A tryptophan sits on a helix of the acyl-CoA thioester hydrolase from Peptoniphilus, in a site it shares with two leucines and a neighbouring strand rich in aromatic rings. Here a 70-residue minibinder is edited against that site, with each mutant built on the best design so far, the baseline. The structures and the effects on binding are all computational predictions, not measurements.

The target: MQENFTTTKKTSDSKCFFSHATVPYDLNEGGSVYGARLLEWADNLSGLVSIKHRRGSVTTASFDQFNFVNPIQLGDFIFGEAFISGTGDASMEIFLKFVGEKSVTGEKYLAAFGFVTYAAKKLKPGEKVPKIIGETDEELSIMQGYEERKKIIREKIERNKALTEIIKL

The starting binder: GWTFIMPVDFAGKDFKVRVDARVDDDGEPEAEVELEPPDPDLDADVLVKVNPKDGSFDVFVWIEEADDDN

In silico complex, binder last:
């Protein structure tokens, strides 16, 4: 009898939020937050989401996309949000976004968004990561794109195999 | 210490989370978190990191179903 079962979780079961008040150390010389700071926060968020979803060992597989939309300036607040946007048998795609808020006016703007893939480590035979169900219009809309994004990623990996043979060590 | 309010969305319902983050006498970060409006079925949880170079906080929050008292 099969006892390794696929479970289903809601996006809210693992969704994670982030906040940071911008300080001078975050900034490049142009006065905007370094892109590397955002990537670090993105990896932290996606890792926390994937751990809560899988409830076991996970590892970063790829940063699939990361789009810098508007720069974040000194004194702005940064709000992040991440949720599972799709799953394979051993993989979890995480959507994440960063919203800036101007401290003086309260005006909000989209600073960045992206997708990161995490993989479950040391799955038992037949074990799969839980499936995901979206709960909001935003989540459902983003999740509708998952199969196409997965296809594009697979195609990129195939095209890039030749590069690993060319890159000098 | 730092006290701030962050907007969150849980299952399509808008909440705010009040976070009170600080560093204790040993230099370790700690935080208290409160969901607004309160919901007896939900809890907010928090992980805080303090950046040693400048003392700023990175704050991560989740909303979870509260443990039932049944």
């Amino acid at each position: 009898m099969q006892e390794n079962f696929t479970t289903t979780k809601k996006t809210s079961d693992s969704k994670c939020f982030f906040s940071h008040a911008t300080v001078p150390y975050d900034l490049n010389e142009g006065g905007s937050v370094y892109g590397a700071r955002l990537l670090e926060w993105a990896d932290n968020l996606s890792g926390l989401v994937s751990i809560k979803h899988r409830r076991g060992s996970v590892t970063t597989a790829s940063f699939d996309q990361f789009n810098f939309v508007n720069p974040i300036q000194l004194g702005d607040f940064i709000f992040g949000e991440a949720f599972i946007s799709g799953t394979g048998d051993a993989s979890m795609e995480i959507f994440l976004k960063f919203v800036g808020e101007k401290s003086v006016t309260g005006e909000k703007y989209l600073a960045a968004f992206g997708f990161v893939t995490y993989a479950a480590k040391k799955l038992k035979p037949g074990e799969k990561v839980p499936k995901i169900i979206g709960e909001t219009d935003e989540e459902l809309s983003i999740m509708q794109g998952y199969e196409e994004r997965k296809k594009i990623i697979r195609e990129k990996i195939e095209r890039n195999k030749a590069l690993t043979e060319i890159i000098k060590l | 210490g730092w006290t701030f309010i962050m907007p969150v969305d849980f299952a399509g319902k808008d909440f705010k989370v009040r976070v009170d983050a600080r560093v204790d006498d040993d230099g370790e970060p700690e935080a208290e978190v409160e969901l607004e409006p309160p919901d007896p079925d939900l809890d907010a949880d928090v992980l805080v990191k303090v950046n040693p170079k400048d003392g700023s906080f990175d704050v991560f929050v989740w909303i979870e179903e509260a443990d039932d008292d049944n």

At the start, the binder's fifth strand pairs with the target's strand, V59 and V61 making backbone hydrogen bonds to target S19 and F17. Binder D58 hydrogen-bonds to the tryptophan, target W41, and to target H20, while binder F60 and W62 lie against the helix around target L48. The binder's first strand covers target F17, S19 and F79, and a loop carrying K53 and D54 rests on target Y25.

With V61A introduced, the binder's predicted affinity falls sharply. V61 bonds to target F17 through its backbone, which alanine could also do, yet the mutant has no reliable placement on the target. The likely cause is indirect: valine's branched side chain favors a strand conformation, and alanine may hold the pairing strand in shape less well.

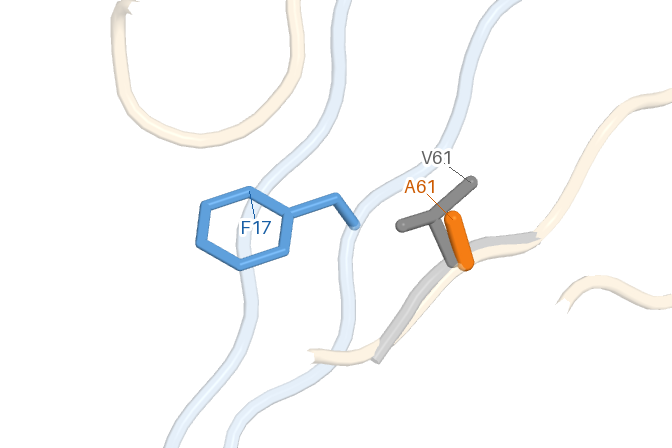
V61A beside target F17, with the old side chain in gray, the new one in orange and the target in blue. Each close-up shows one of several predicted models, with close polar atoms joined by dashes; the text follows the consensus of the predictions, so the two can differ.

Given F60M/V61A, modelled binding drops steeply. In the baseline, the F60 ring spans the target's strand and helix, touching C16, F18, N44, L45 and L48. Flexible methionine replaces it, and again no convincing complex forms. V61A does that much alone, so the effect of methionine is unknown.

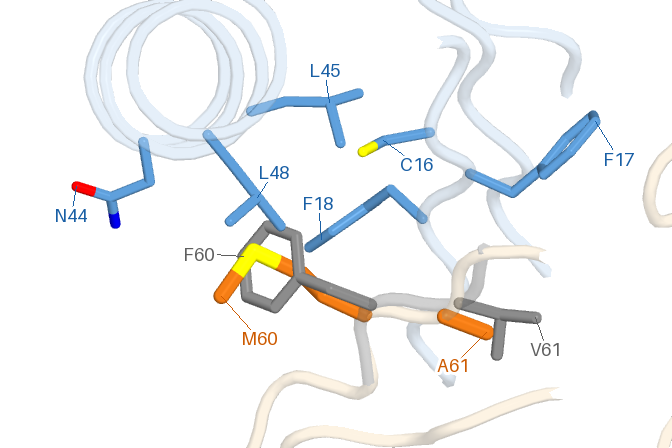
F60M/V61A with target C16, F17, F18, N44, L45 and L48.

Versus the baseline, V61I is predicted to bind better. The backbone bond to target F17 stays, and the changes elsewhere, such as binder M6 leaving target S19 and binder F60 leaving target C16, don't explain the gain. Isoleucine is branched like valine and a little larger, so it may support the strand where alanine cannot. V61I joins the baseline.

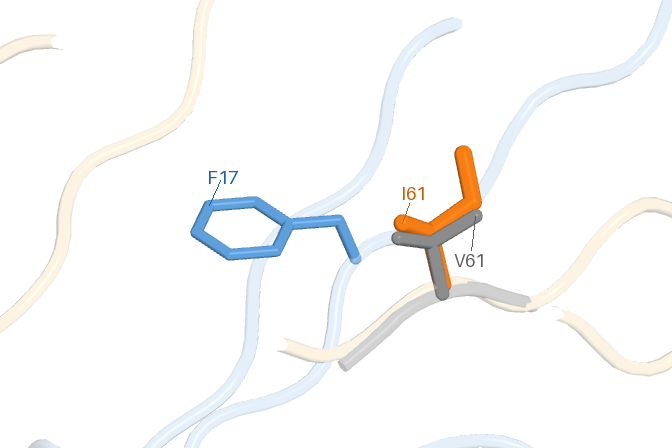
V61I beside target F17.

Computed binding by the N51D mutant trails that of the baseline. N51 only grazes target Y25 and R37, and the aspartate keeps just the brush with Y25. Farther off, binder D9 loses a salt bridge to target K15, though it also escapes the like charge of target E139. The local contacts offer no clear reason for the decline.

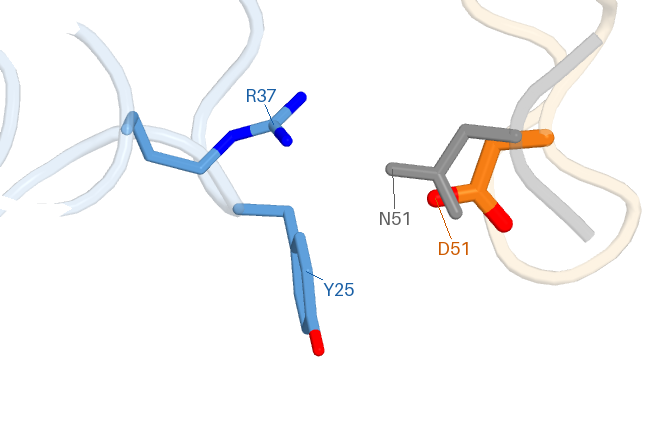
N51D with target Y25 and R37.

Adding V8A/K53A is expected to make binding much weaker. In the baseline, V8 sits against target F17, while K53 lies on target Y25 and hydrogen-bonds to it. With both cut back to a methyl group, the binder finds no dependable position. Thinning two separate patches may be too much, but the cost can't be divided between them.

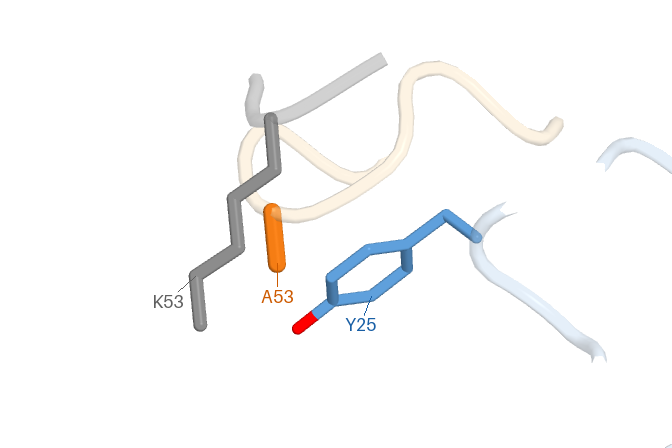
K53A near target Y25, with the mutant laid onto the baseline's pose.

With W2T/V8L in place, predicted affinity falls a long way. The broad ring of W2 covers target S19, H20, A21 and F77, whereas threonine makes no lasting contact. Leucine at position 8 still reaches target F17, but the adjacent binder D9 loses its salt bridge to target K15. Either the lost cover or a disturbed first strand could be responsible.

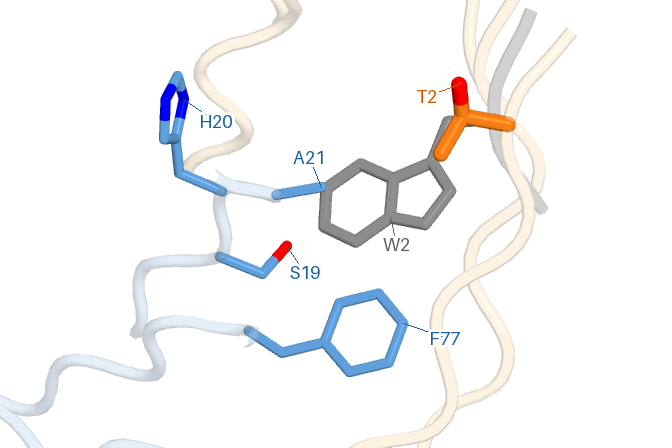
W2T with target S19, H20, A21 and F77.

Modelled binding, given A11Y/K53W, drops heavily. Both new rings actually add contacts. Where A11 skims target S12 and E135, tyrosine meets target K10, S12 and D13, with hydrogen bonds to the last two. Tryptophan at position 53 gives up the hydrogen bond to target Y25 but spreads over target H20, V23 and Y25. Meanwhile, binder E64 loses its salt bridge to target K52, so the added bulk may compromise the fit elsewhere.

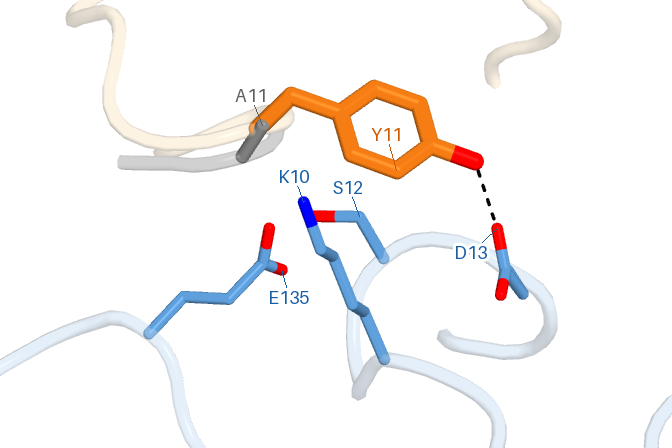
A11Y with target K10, S12, D13 and E135.

Against the baseline, I63N is predicted to bind far worse. I63 hardly reaches target S12, while asparagine hydrogen-bonds to that residue's backbone. The whole binder shifts, however, and its M6 takes over from W2 on target S19, H20 and A21. Asparagine is polar and a poor strand former, so it plausibly unsettles the pairing strand by more than a hydrogen bond can repay.

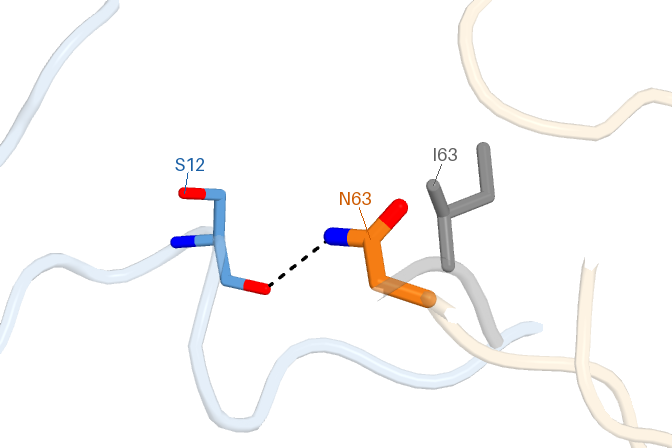
I63N beside target S12.

Predicted binding by the F4W mutant falls short of the baseline's. F4 rests on target S19, and tryptophan keeps that contact, adds a hydrogen bond to it and reaches target F77. But binder W2 loses its hold on target S19 and H20, which suggests that two large rings on the same face of a strand compete for room.

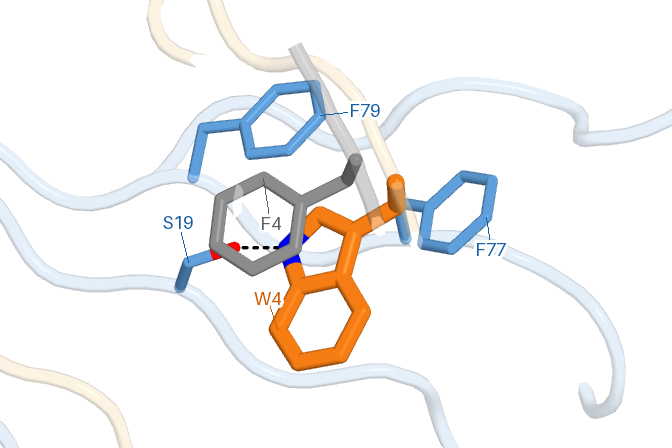
F4W with target S19, F77 and F79.

Adding M6W/N51K is expected to weaken binding greatly. M6 lies on target F17 and F79, and tryptophan keeps F79 but trades F17 for target S19. Lysine at position 51 stays peripheral, brushing target N44 in place of Y25 and R37. Binder D9 also swaps its salt bridge to target K15 for a backbone hydrogen bond. A rigid ring may suit this aromatic patch less well than pliable methionine, though the lysine could contribute too.

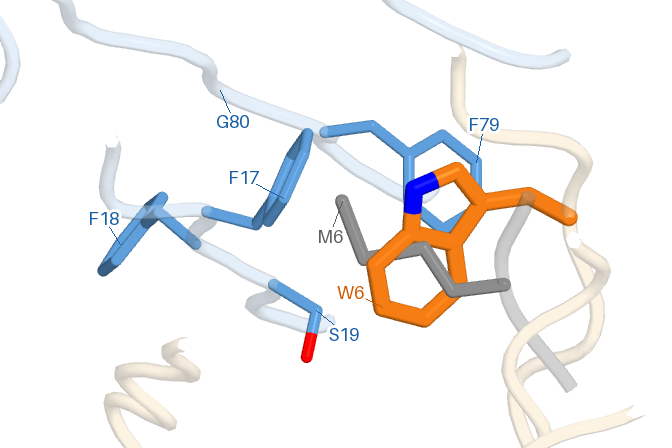
M6W with target F17, F18, S19, F79 and G80.

With W2V/D9A introduced, computed affinity falls markedly. Valine keeps no steady hold on the patch that W2 covers, although binder F4 moves onto target H20 and A21. Alanine removes the like-charge pairing of D9 with target E81 and E139, but also its salt bridge to target K15. Any electrostatic relief seems outweighed by what the two edits give up.

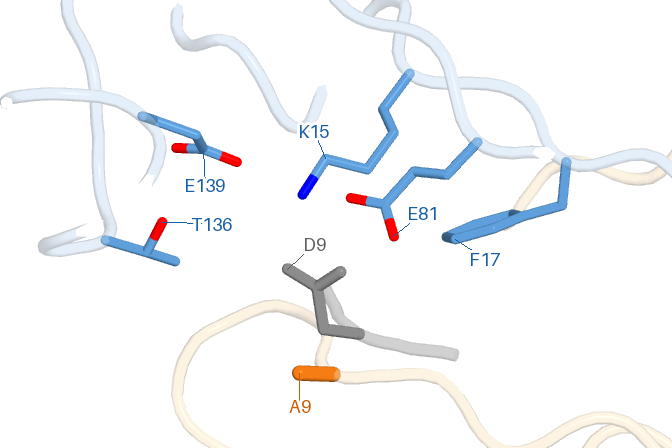
D9A with target K15, F17, E81, T136 and E139.

Given W2Q/F10Y, predicted binding rises. Glutamine retains only a light touch on target A21, and tyrosine sits on target S12 as phenylalanine does. Nearby side chains fill in, with binder F4 gaining target H20 and binder M6 gaining target F18 and S19. That closer fit may explain the gain, although neither edit can be credited alone. Evidently W2 is replaceable, so its loss need not be what hurts the threonine and valine mutants. Both edits are carried forward.

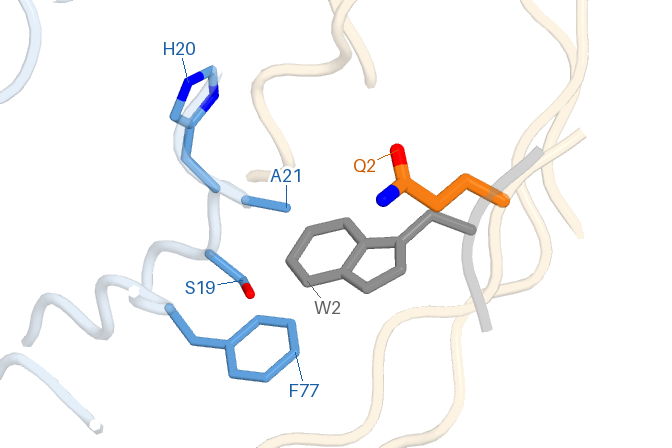
W2Q with target S19, H20, A21 and F77.

Versus this new baseline, F4R/D58V is modelled to bind far worse. Here D58 hydrogen-bonds to target H20 and W41 and forms a salt bridge with target R37. Valine touches the same rings but can make none of those bonds. Arginine at position 4 leaves target S19 and H20 for F77, and binder M6 and P7 lose target F17 and F79, respectively. Both the missing polar bonds and the looser first strand are plausible causes.

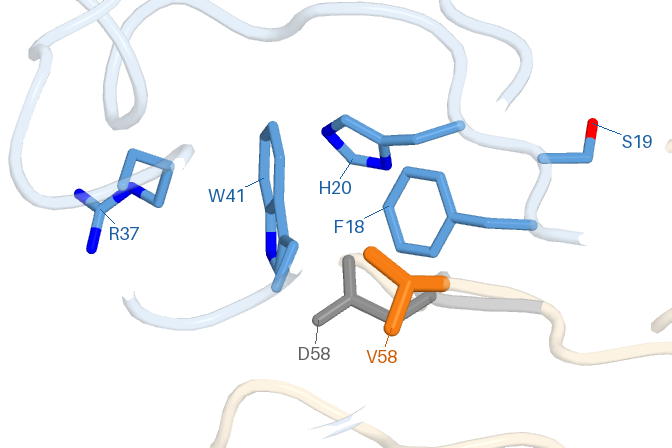
D58V with target F18, S19, H20, R37 and W41.

Computed binding by the A11K/G12N mutant lags far behind the baseline's. The original loop residues only skim the target. Lysine gains a salt bridge to target E135 but comes near the positive charge of target K10, while asparagine makes little contact. Binder D9 loses its bridge to target K15 as well. The loop may depend on glycine's flexibility, or the new charge may cost more than it earns.

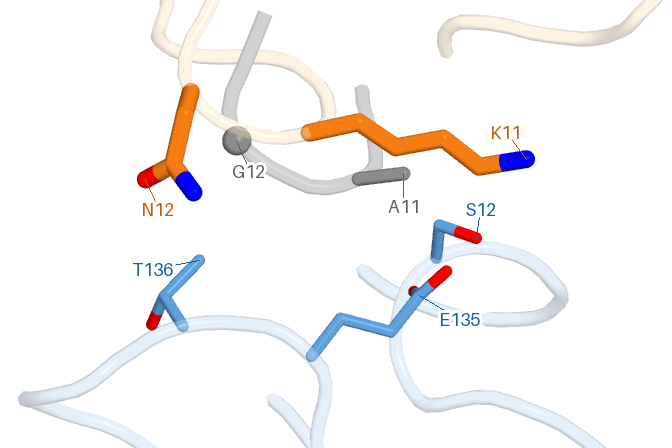
A11K/G12N with target S12, E135 and T136.

Adding A11S/N51Q is predicted to make binding much weaker. Both are modest changes at the rim, where A11 brushes target S12, E135 and T136, and N51 brushes target Y25 and R37. Even so, the mutant can't be placed on the target with any certainty. Such faint contacts don't account for so large an effect.

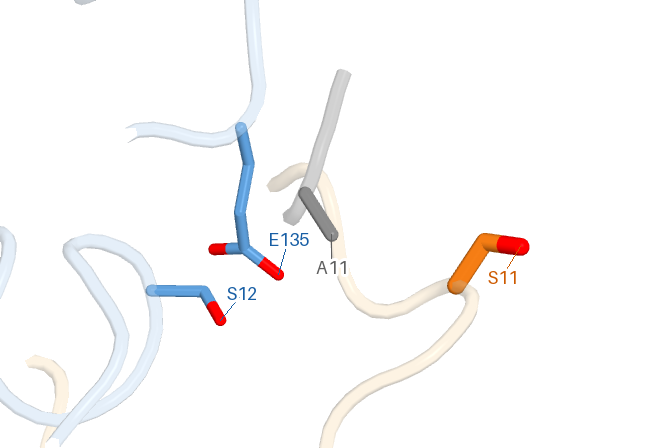
A11S near target S12 and E135, with the mutant laid onto the baseline's pose.

With D54S/I61V introduced, predicted affinity rises. D54 rests on target Y25 but lies close to another negative charge, target D26. Serine keeps the contact without the charge, and valine at position 61 keeps the backbone bond to target F17. Relief of repulsion is a reasonable reading, especially since isoleucine outranks valine in the earlier background, but D54S is never tested alone. Both edits are kept.

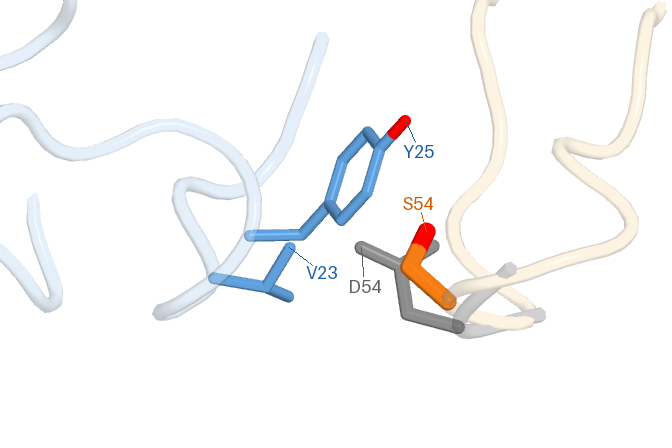
D54S with target V23 and Y25.

That mutant is the best design overall, with a confidently modelled interface and far better predicted binding than the start. Position 61 is back to valine, so the net change is W2Q/F10Y/D54S.

The final binder: GQTFIMPVDYAGKDFKVRVDARVDDDGEPEAEVELEPPDPDLDADVLVKVNPKSGSFDVFVWIEEADDDN

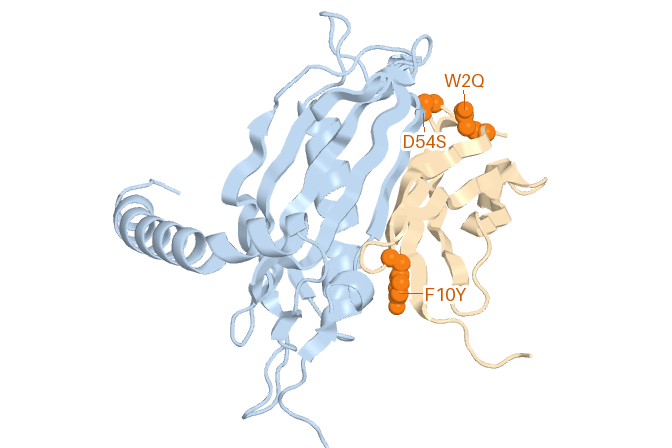
The whole final complex, with the target in pale blue, the binder in pale orange and the side chains that differ from the start as orange spheres.

For this target, the predictions favor a well-formed binder strand whose backbone at positions 57, 59 and 61 bonds to target H20, S19 and F17. Branched hydrophobic residues suit it: valine or isoleucine over alanine at 61, and isoleucine over asparagine at 63. Every baseline also keeps D58 as a polar partner for target H20 and W41, and the rings of F60 and W62 against the target's helix, although no single edit isolates their contributions.

On the binder's first strand, the favored pattern is moderately sized hydrophobic side chains, F4, M6, P7 and V8, over the target's strand and F79, followed by D9 paired with target K15 and an aromatic residue on target S12. Position 2 can be polar, at least as glutamine alongside Y10. At target Y25, the best design offers K53 and a small, neutral residue at 54, keeping negative charge away from target D26.

The predictions argue against trimming the pairing strand or crowding the interface, since every mutant with a new tryptophan, at 4, 6 or 53, ranks lower. So does every mutant that alters binder A11, G12 or N51, however lightly they touch the target. An added contact appears to be worth little here if it disturbs the ones already in place.